The target is a bacterial protein containing an RCK C-terminal domain. Its binding site combines a helix bearing Phe, Ile and Ala side chains with neighbouring hydrophobic strands, edged by charged residues.

Target sequence: MKPAVVDFIEFATRSGNLELQMEEIKVKGTSHIVDRSLDECGIRKEMGIIIVAIKRESGEMKFNPTSTSIIKQGDTLVAMGETKQLQALEDLVGV

The binder is a helical miniprotein of 63 residues, which starts as: SRPFKELYNAAKELVKENGLDKPSDMRKLRKAGKEYVKAVKNGESEKTAYMDFVLAVLAIIQQ

Predicted complex (target, then binder):
């Protein structure tokens, strides 16, 4: 299951001619998004980014997190979106 | 569009590879595809609809 899901996500990123990228973005403990949900951060609605997985600091990978999933210190967000929007997310999570 | 047709076919193969090729699982996939077409016809950006479809497929796999 996991390899096929990863292959699908990579295919989706590359094949659409929509200039989508996929990045892993580490959430710093000092970020103000810690303990907020994905929807509270405006990731989907305002930035146009989807989070396809959250990798917890423990190493656990949670695919397809819900919009109410809470961002924790040490999380890595696996995000798909446009380059400019992904840079904005990286800036958001790094402060 | 051609990019979406390729994605839809990849999603179909993924669902089958996960053993979710029952009529109810295939209905969920077809519904997701119809939602993509509807969204584009209603003026939503193709990029937005494309990403929403990706999430819908992942939801089917994670059920």
């Amino acid at each position: 299951m996991k390899p096929a899901v990863v292959d699908f996500i990579e295919f989706a990123t590359r094949s659409g001619n929509l200039e989508l990228q996929m990045e892993e973005i580490k959430v710093k403990g000092t970020s103000h998004i810690v303990d907020r949900s994905l929807d509270e951060c405006g990731i989907r609605k305002e930035m146009g980014i989807i989070i396809v997985a959250i990798k917890r600091e423990s190493g656990e990978m949670k695919f397809n997190p819900t919009s109410t999933s809470i961002i924790k210190q040490g999380d890595t967000l696996v995000a798909m979106g446009e380059t400019k929007q992904l840079q904005a997310l990286e800036d958001l999570v790094g402060v | 569009s051609r990019p979406f047709k390729e994605l839809y076919n990849a999603a179909k193969e993924l669902v089958k590879e996960n053993g979710l090729d029952k009529p109810s699982d295939m209905r969920k996939l077809r519904k997701a595809g119809k939602e993509y077409v509807k969204a584009v016809k209603n003026g939503e950006s193709e990029k937005t609809a494309y990403m929403d479809f990706v999430l819908a497929v992942l939801a089917i796999i994670q059920q």

Binder helix 1 lies against target Phe8 and Phe11, while helix 3 crosses target Leu20, Ile50 and Met80 and forms salt bridges with Arg44 and Glu82. All structures and outcomes here are computed rather than measured, so real binding may differ.

## Trial 1

What does Glu13Lys + Asn18Leu + Ser24Glu do to the starting binder?

Prediction: Little changes, and the starting design stays. Binder Leu18 reaches target Lys2, but positions 13 and 24 make no lasting target contact before or after.

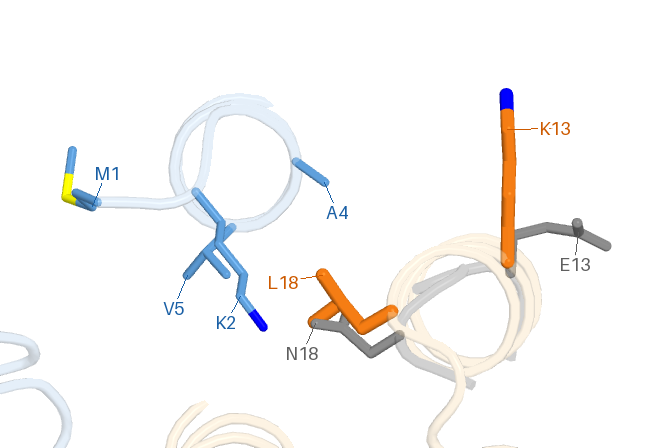
Asn18Leu and Glu13Lys with target Met1, Lys2, Ala4 and Val5; old side chains are gray, new ones orange and target residues blue. These views use one predicted model apiece and draw its polar contacts as dashes; the description keeps to bonds found in a majority of the models.

## Trial 2

How does Pro3Asn + Leu58Phe + Ile61Glu fare?

Prediction: It scores below the start and is dropped. Binder Asn3 trades target Gly16 for Ser15 and a hydrogen bond to Asn17. Phe58 adds target Phe8 and Phe63 but leaves Asn64, and Glu61 puts a charge near target Val5. Bulk or misplaced charge may outweigh the new contacts.

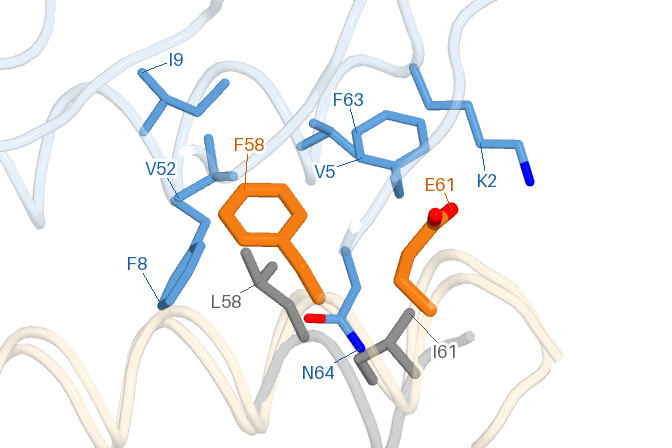
Leu58Phe and Ile61Glu with target Val5, Phe8, Ile9 and Phe63.

## Trial 3

Does Ala59Arg make a difference?

Prediction: The design holds level, so alanine stays. Either side chain only grazes target Asn64.

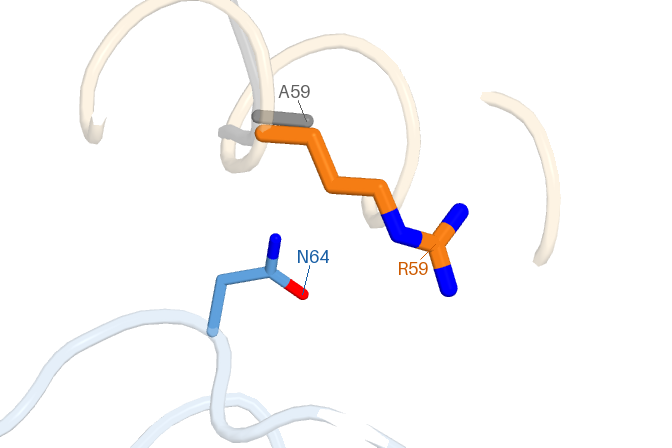
Ala59Arg beside target Asn64.

## Trial 4

What follows from Thr48Leu, in helix 3?

Prediction: The modelled interface improves, making this the best design so far. Threonine scarcely reaches target Arg44, whereas leucine rests against target Arg44 and Gly48, so its extra reach probably helps. Binder Val54 also gains contact with target Phe8, Ala12 and Met80.

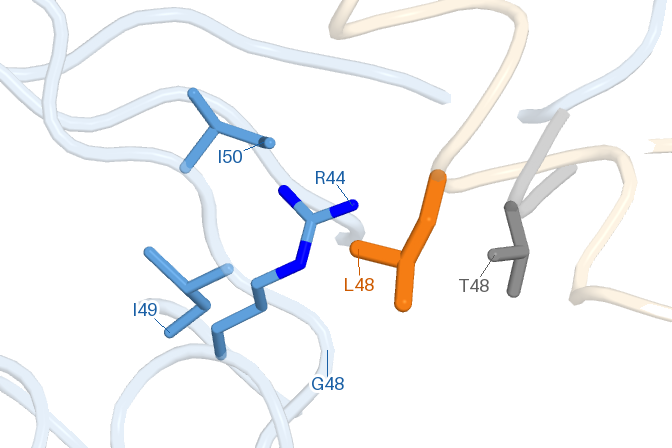
Thr48Leu with target Arg44, Gly48 and Ile50.

## Trial 5

Where does Leu48Asp + Tyr50Phe + Val57Trp lead?

Prediction: To a predicted loss against the best design so far. Binder Asp48 exchanges packing for a salt bridge with target Arg44. Phe50 lacks the hydroxyl that bonds to the backbone of target Ala12, and Trp57 spreads over target Val5, Phe8 and Ile9. Helix 1 loses contacts with target Phe11, but no single mutation can be blamed.

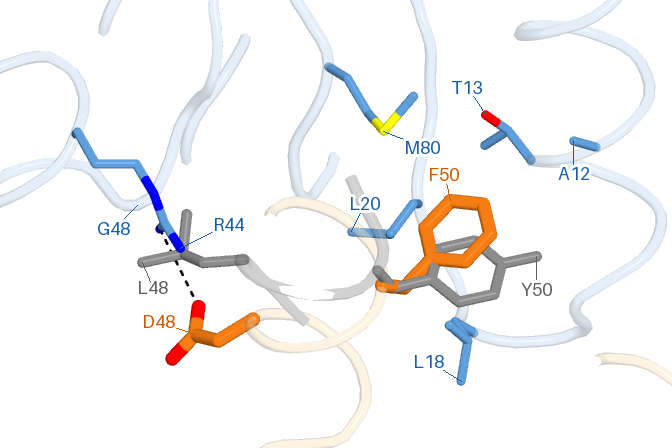
Tyr50Phe and Leu48Asp with target Ala12, Leu18, Leu20 and Arg44.

## Trial 6

What happens with Leu14Tyr + Lys47Val + Asp52Gln?

Prediction: The modelled interface deteriorates, and the mutations are discarded. The salt bridges from binder Lys47 to target Glu82 and from Asp52 to target Arg44 disappear, a plausible cost even though Gln52 hydrogen-bonds to that arginine. Tyr14 also exchanges target Ala4 for Asp7.

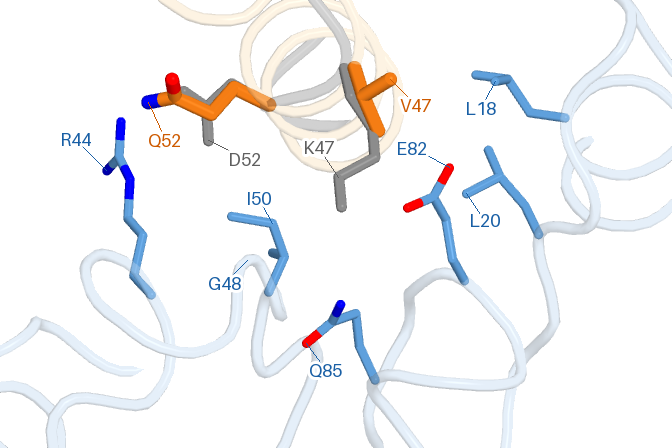
Lys47Val and Asp52Gln with target Leu18, Arg44 and Glu82.

## Trial 7

And Asn18Leu + Tyr50Trp + Ala59Glu?

Prediction: This scores above the best design so far and replaces it. Binder Trp50, whose ring NH is a donor, keeps the hydrogen bond to the backbone of target Ala12 and lies against target Ser15 and Leu18. Glu59 reaches beyond alanine to meet target Phe63 and hydrogen-bond to Asn64. Binder Leu18 touches target Lys2, as in the neutral first trial, suggesting that the other mutations matter more.

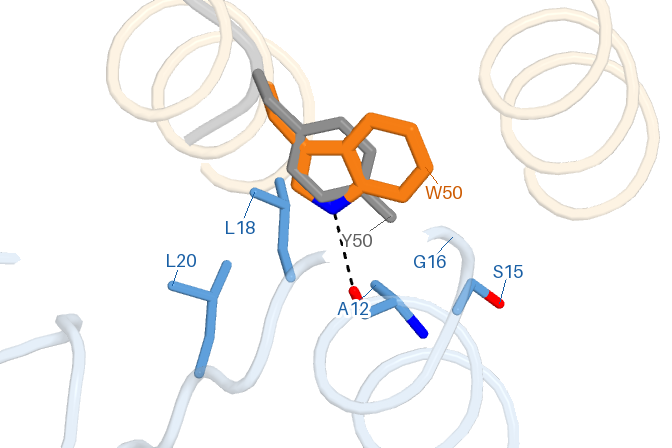
Tyr50Trp with target Ala12, Ser15 and Leu18.

## Trial 8

What does the charge reversal Lys38Glu do?

Prediction: The result is much the same, and lysine remains. Neither residue at this helix 2 position steadily engages the target.

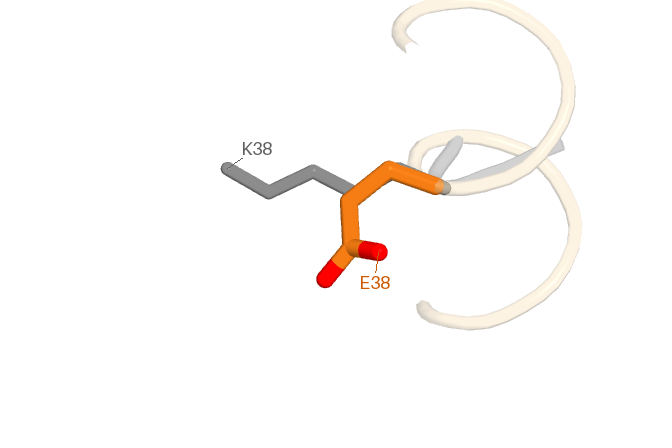
Lys38Glu, with no target residue close enough to draw.

## Trial 9

How does the design respond to Ala11Met + Trp50Met + Val54Leu?

Prediction: With a large predicted loss. Binder Met50 gives up the hydrogen bond to target Ala12, while Met11 and Leu54 add bulk against target Phe8. The binder shifts, perhaps through crowding, and its Leu7 leaves target Phe8, Phe11 and Ala12.

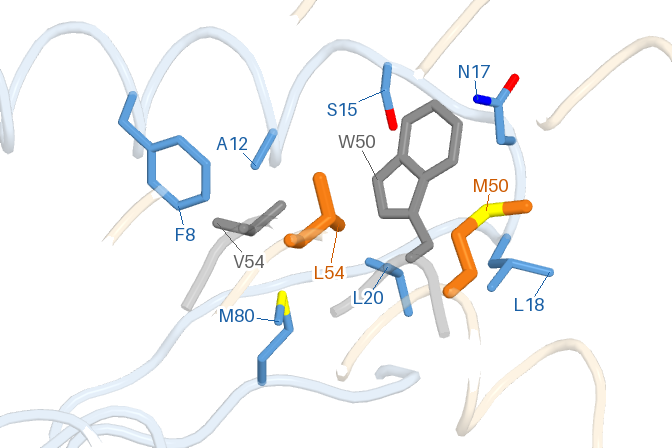
Val54Leu and Trp50Met with target Phe8, Ala12, Leu18 and Met80.

## Trial 10

What about Glu17Ile + Leu48Glu + Glu59Asp?

Prediction: It roughly ties with the best design so far and is not kept. Binder Glu48 replaces packing with a salt bridge to target Arg44, possibly an even trade. The shorter Asp59 loses the hydrogen bond to target Asn64, so that bond seems dispensable. Position 17 still only brushes target Ala4.

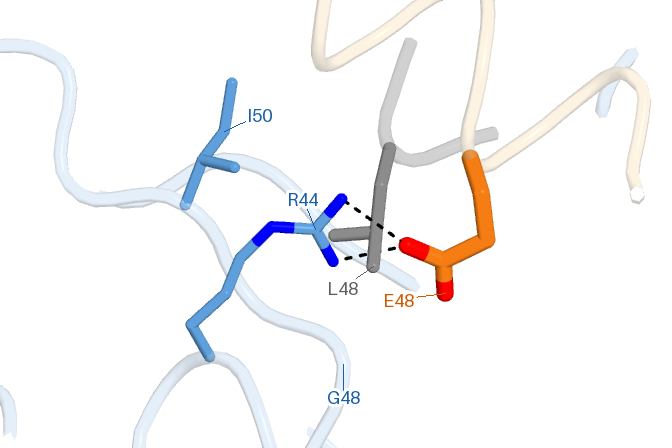
Leu48Glu with target Arg44, Gly48 and Ile50.

## Trial 11

Which way does Val37Asp + Leu55Thr + Ala56Ser move the design?

Prediction: There is a predicted gain, and all three carry forward. Binder Thr55 keeps target Val52 and Asn64 but releases Ile50 and Phe63. Ser56 skims target Asn64, and Asp37 has no steady partner. Small polar residues may suit the asparagine's surroundings, though the contacts offer no clear explanation.

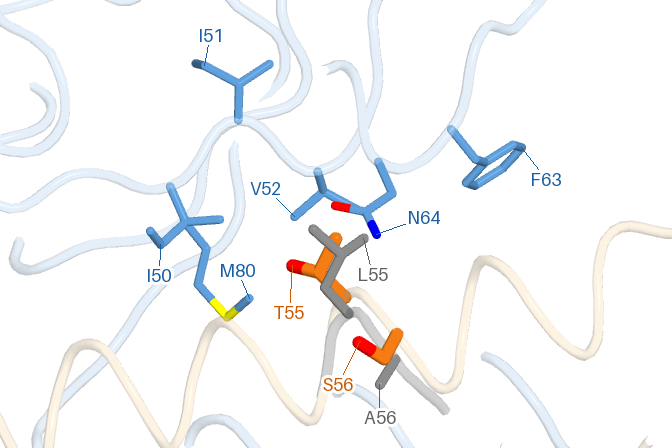
Leu55Thr and Ala56Ser with target Ile50, Val52, Phe63 and Asn64.

## Trial 12

What comes of Leu18Phe + Leu58Met + Glu59Met?

Prediction: The variant scores far below the best design so far. Binder Phe18 and Met58 both add packing against target Val5, while Met59 loses the hydrogen bond to target Asn64. Since that bond is lost harmlessly in trial 10, these contacts hardly account for so steep a fall.

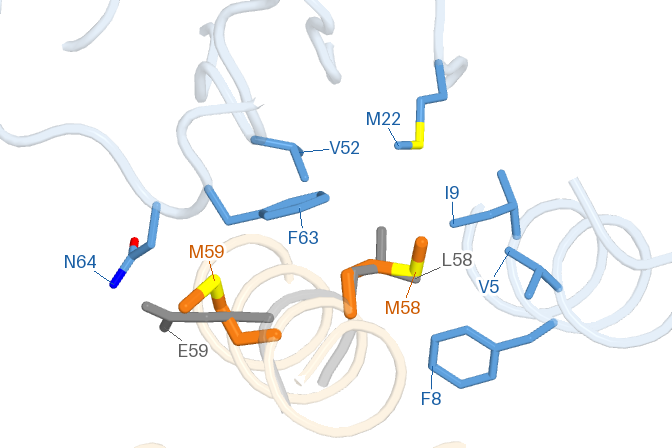
Leu58Met and Glu59Met with target Val5, Ile9, Phe63 and Asn64.

## Trial 13

How does Glu6Ile + Thr55Ile + Val57Phe compare?

Prediction: The modelled interface deteriorates sharply. Binder Ile6 gains contact with target Phe11, and Ile55 with target Ile50, but binder Val54 loses target Ala12. Phe57 sets a ring against target Phe8 where valine already fits; as with Trp57 earlier, bulk may be the problem.

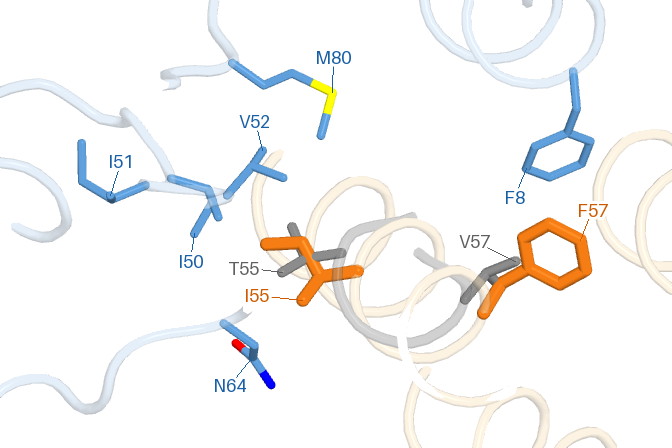
Thr55Ile and Val57Phe with target Phe8, Ile50, Val52 and Asn64.

## Trial 14

What is the effect of Pro3Ala + Ile61Val + Gln62Met?

Prediction: The modelled interface improves, and this becomes the best design so far. Binder Met62 keeps glutamine's contact with target Phe63 and adds Met1 and Val5, all suitable partners for a flexible nonpolar chain. Val61 eases away from target Val5, and Ala3 remains marginal. Methionine is the likeliest contributor, though it is not tested alone.

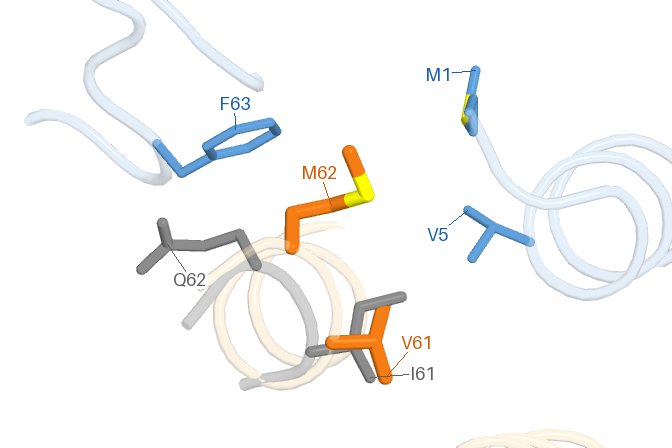
Gln62Met and Ile61Val with target Met1, Val5 and Phe63.

## Trial 15

Does Lys12Val, in helix 1, matter?

Prediction: The outcome is essentially unchanged, and lysine stays. Neither side chain holds a contact with the target.

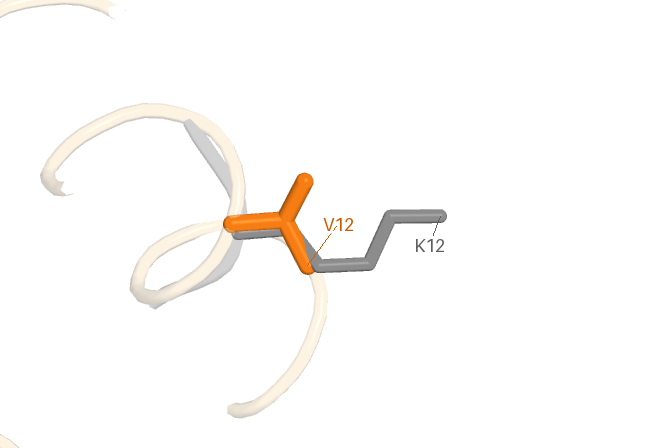
Lys12Val, with no target residue near enough to show.

## Trial 16

What should we expect from Leu14Tyr + Met51Arg + Val54Leu?

Prediction: A large predicted loss, with no reliable placement of the binder. In the best design so far, Met51 sits among target Leu20, Ile50 and Met80, probably a poor home for a charge. The other two mutations enlarge packed side chains, and each appears in an earlier losing variant.

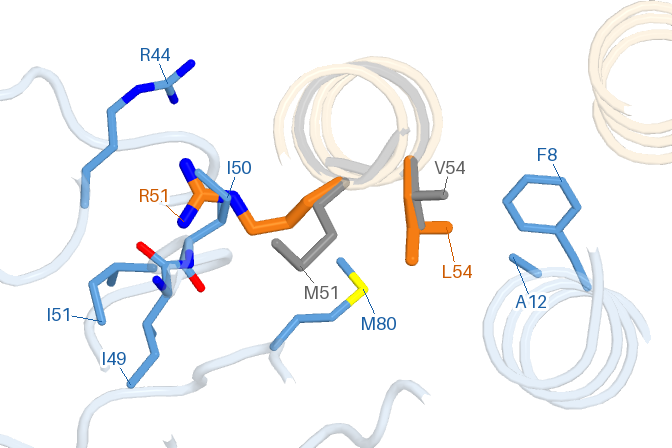
Met51Arg and Val54Leu laid onto the earlier design's pose, with target Phe8, Ile50 and Met80.

## Trial 17

Where does Ala3Leu + Ala11Val + Glu59Met land?

Prediction: It scores far below the best design so far, and its binding position becomes uncertain. Binder Ala11 lies against target Phe8, where branched valine may not fit, and Met59 removes the carboxylate beside target Asn64. Neither explanation can be confirmed from this variant.

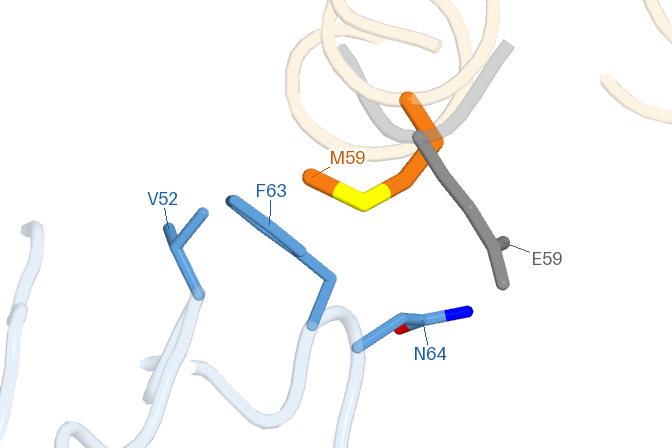
Glu59Met with target Val52, Phe63 and Asn64.

## Trial 18

What does Leu7Lys do?

Prediction: The modelled interface deteriorates severely. Binder Leu7 nestles among target Phe8, Phe11 and Ala12, whereas lysine retains only Phe11; binder Ala10 also loses target Phe8. Here one mutation is responsible, most likely because it brings charge into a hydrophobic patch.

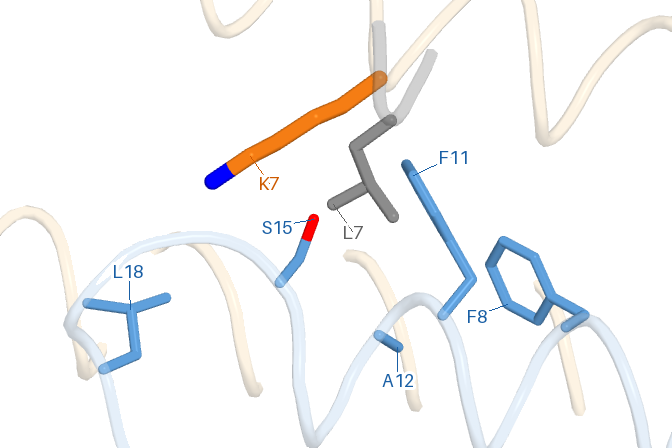
Leu7Lys with target Phe8, Phe11 and Ala12.

## Trial 19

How does Leu7Tyr + Asp52Trp + Val57Phe turn out?

Prediction: The predicted loss is large, and no dependable complex emerges. Aromatic rings replace binder Leu7 and Val57, both neighbours of target Phe8, and Trp52 cannot form a salt bridge with target Arg44. Crowding and lost charge pairing may both contribute.

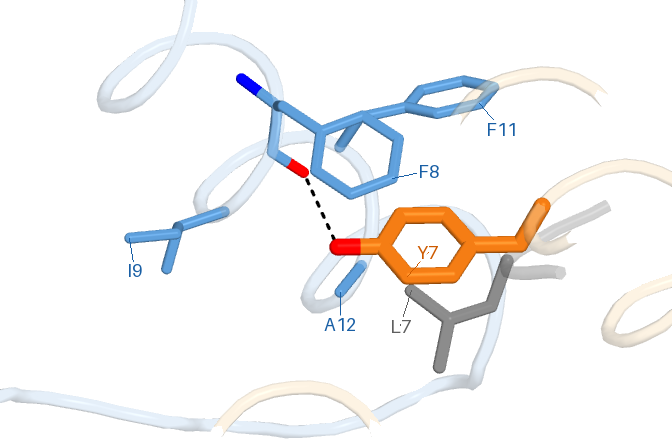
Leu7Tyr with target Phe8, Ile9, Phe11 and Ala12.

## What the predictions favor

The best design overall comes from trial 14, scores far above the start and has a confidently predicted interface. It carries Pro3Ala + Asn18Leu + Val37Asp + Thr48Leu + Tyr50Trp + Leu55Thr + Ala56Ser + Ala59Glu + Ile61Val + Gln62Met.

Final sequence: SRAFKELYNAAKELVKELGLDKPSDMRKLRKAGKEYDKAVKNGESEKLAWMDFVTSVLEIVMQ

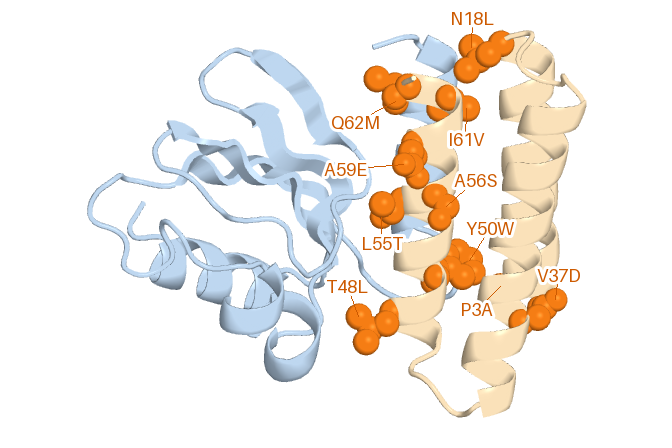
The final complex, with the target pale blue, the binder pale orange and side chains that differ from the start as orange spheres.

Against the target helix bearing Phe8, Phe11 and Ala12, the predictions favor small to medium aliphatic side chains: binder Leu7, Ala10, Ala11, Leu14, Val54, Val57 and Leu58. The evidence is most direct for Leu7. Binder Met51 covers the hydrophobic strands, and position 50 suits an aromatic residue that can donate a hydrogen bond to the backbone of target Ala12.

Around this core, the favored designs pair binder Lys47 with target Glu82 and binder Asp52 with target Arg44. They also have a side chain at 48 long enough to engage that arginine, either leucine or apparently glutamate. Support for polar residues at 55, 56 and 59 near target Asn64, and for Met62 beside target Val5 and Phe63, comes only from combined mutations.

The predictions disfavor lysine at binder position 7 and, less directly, arginine at 51, removal of the salt bridges, and larger side chains around target Phe8. Additional hydrophobic contact alone is no guarantee of a better modelled interface.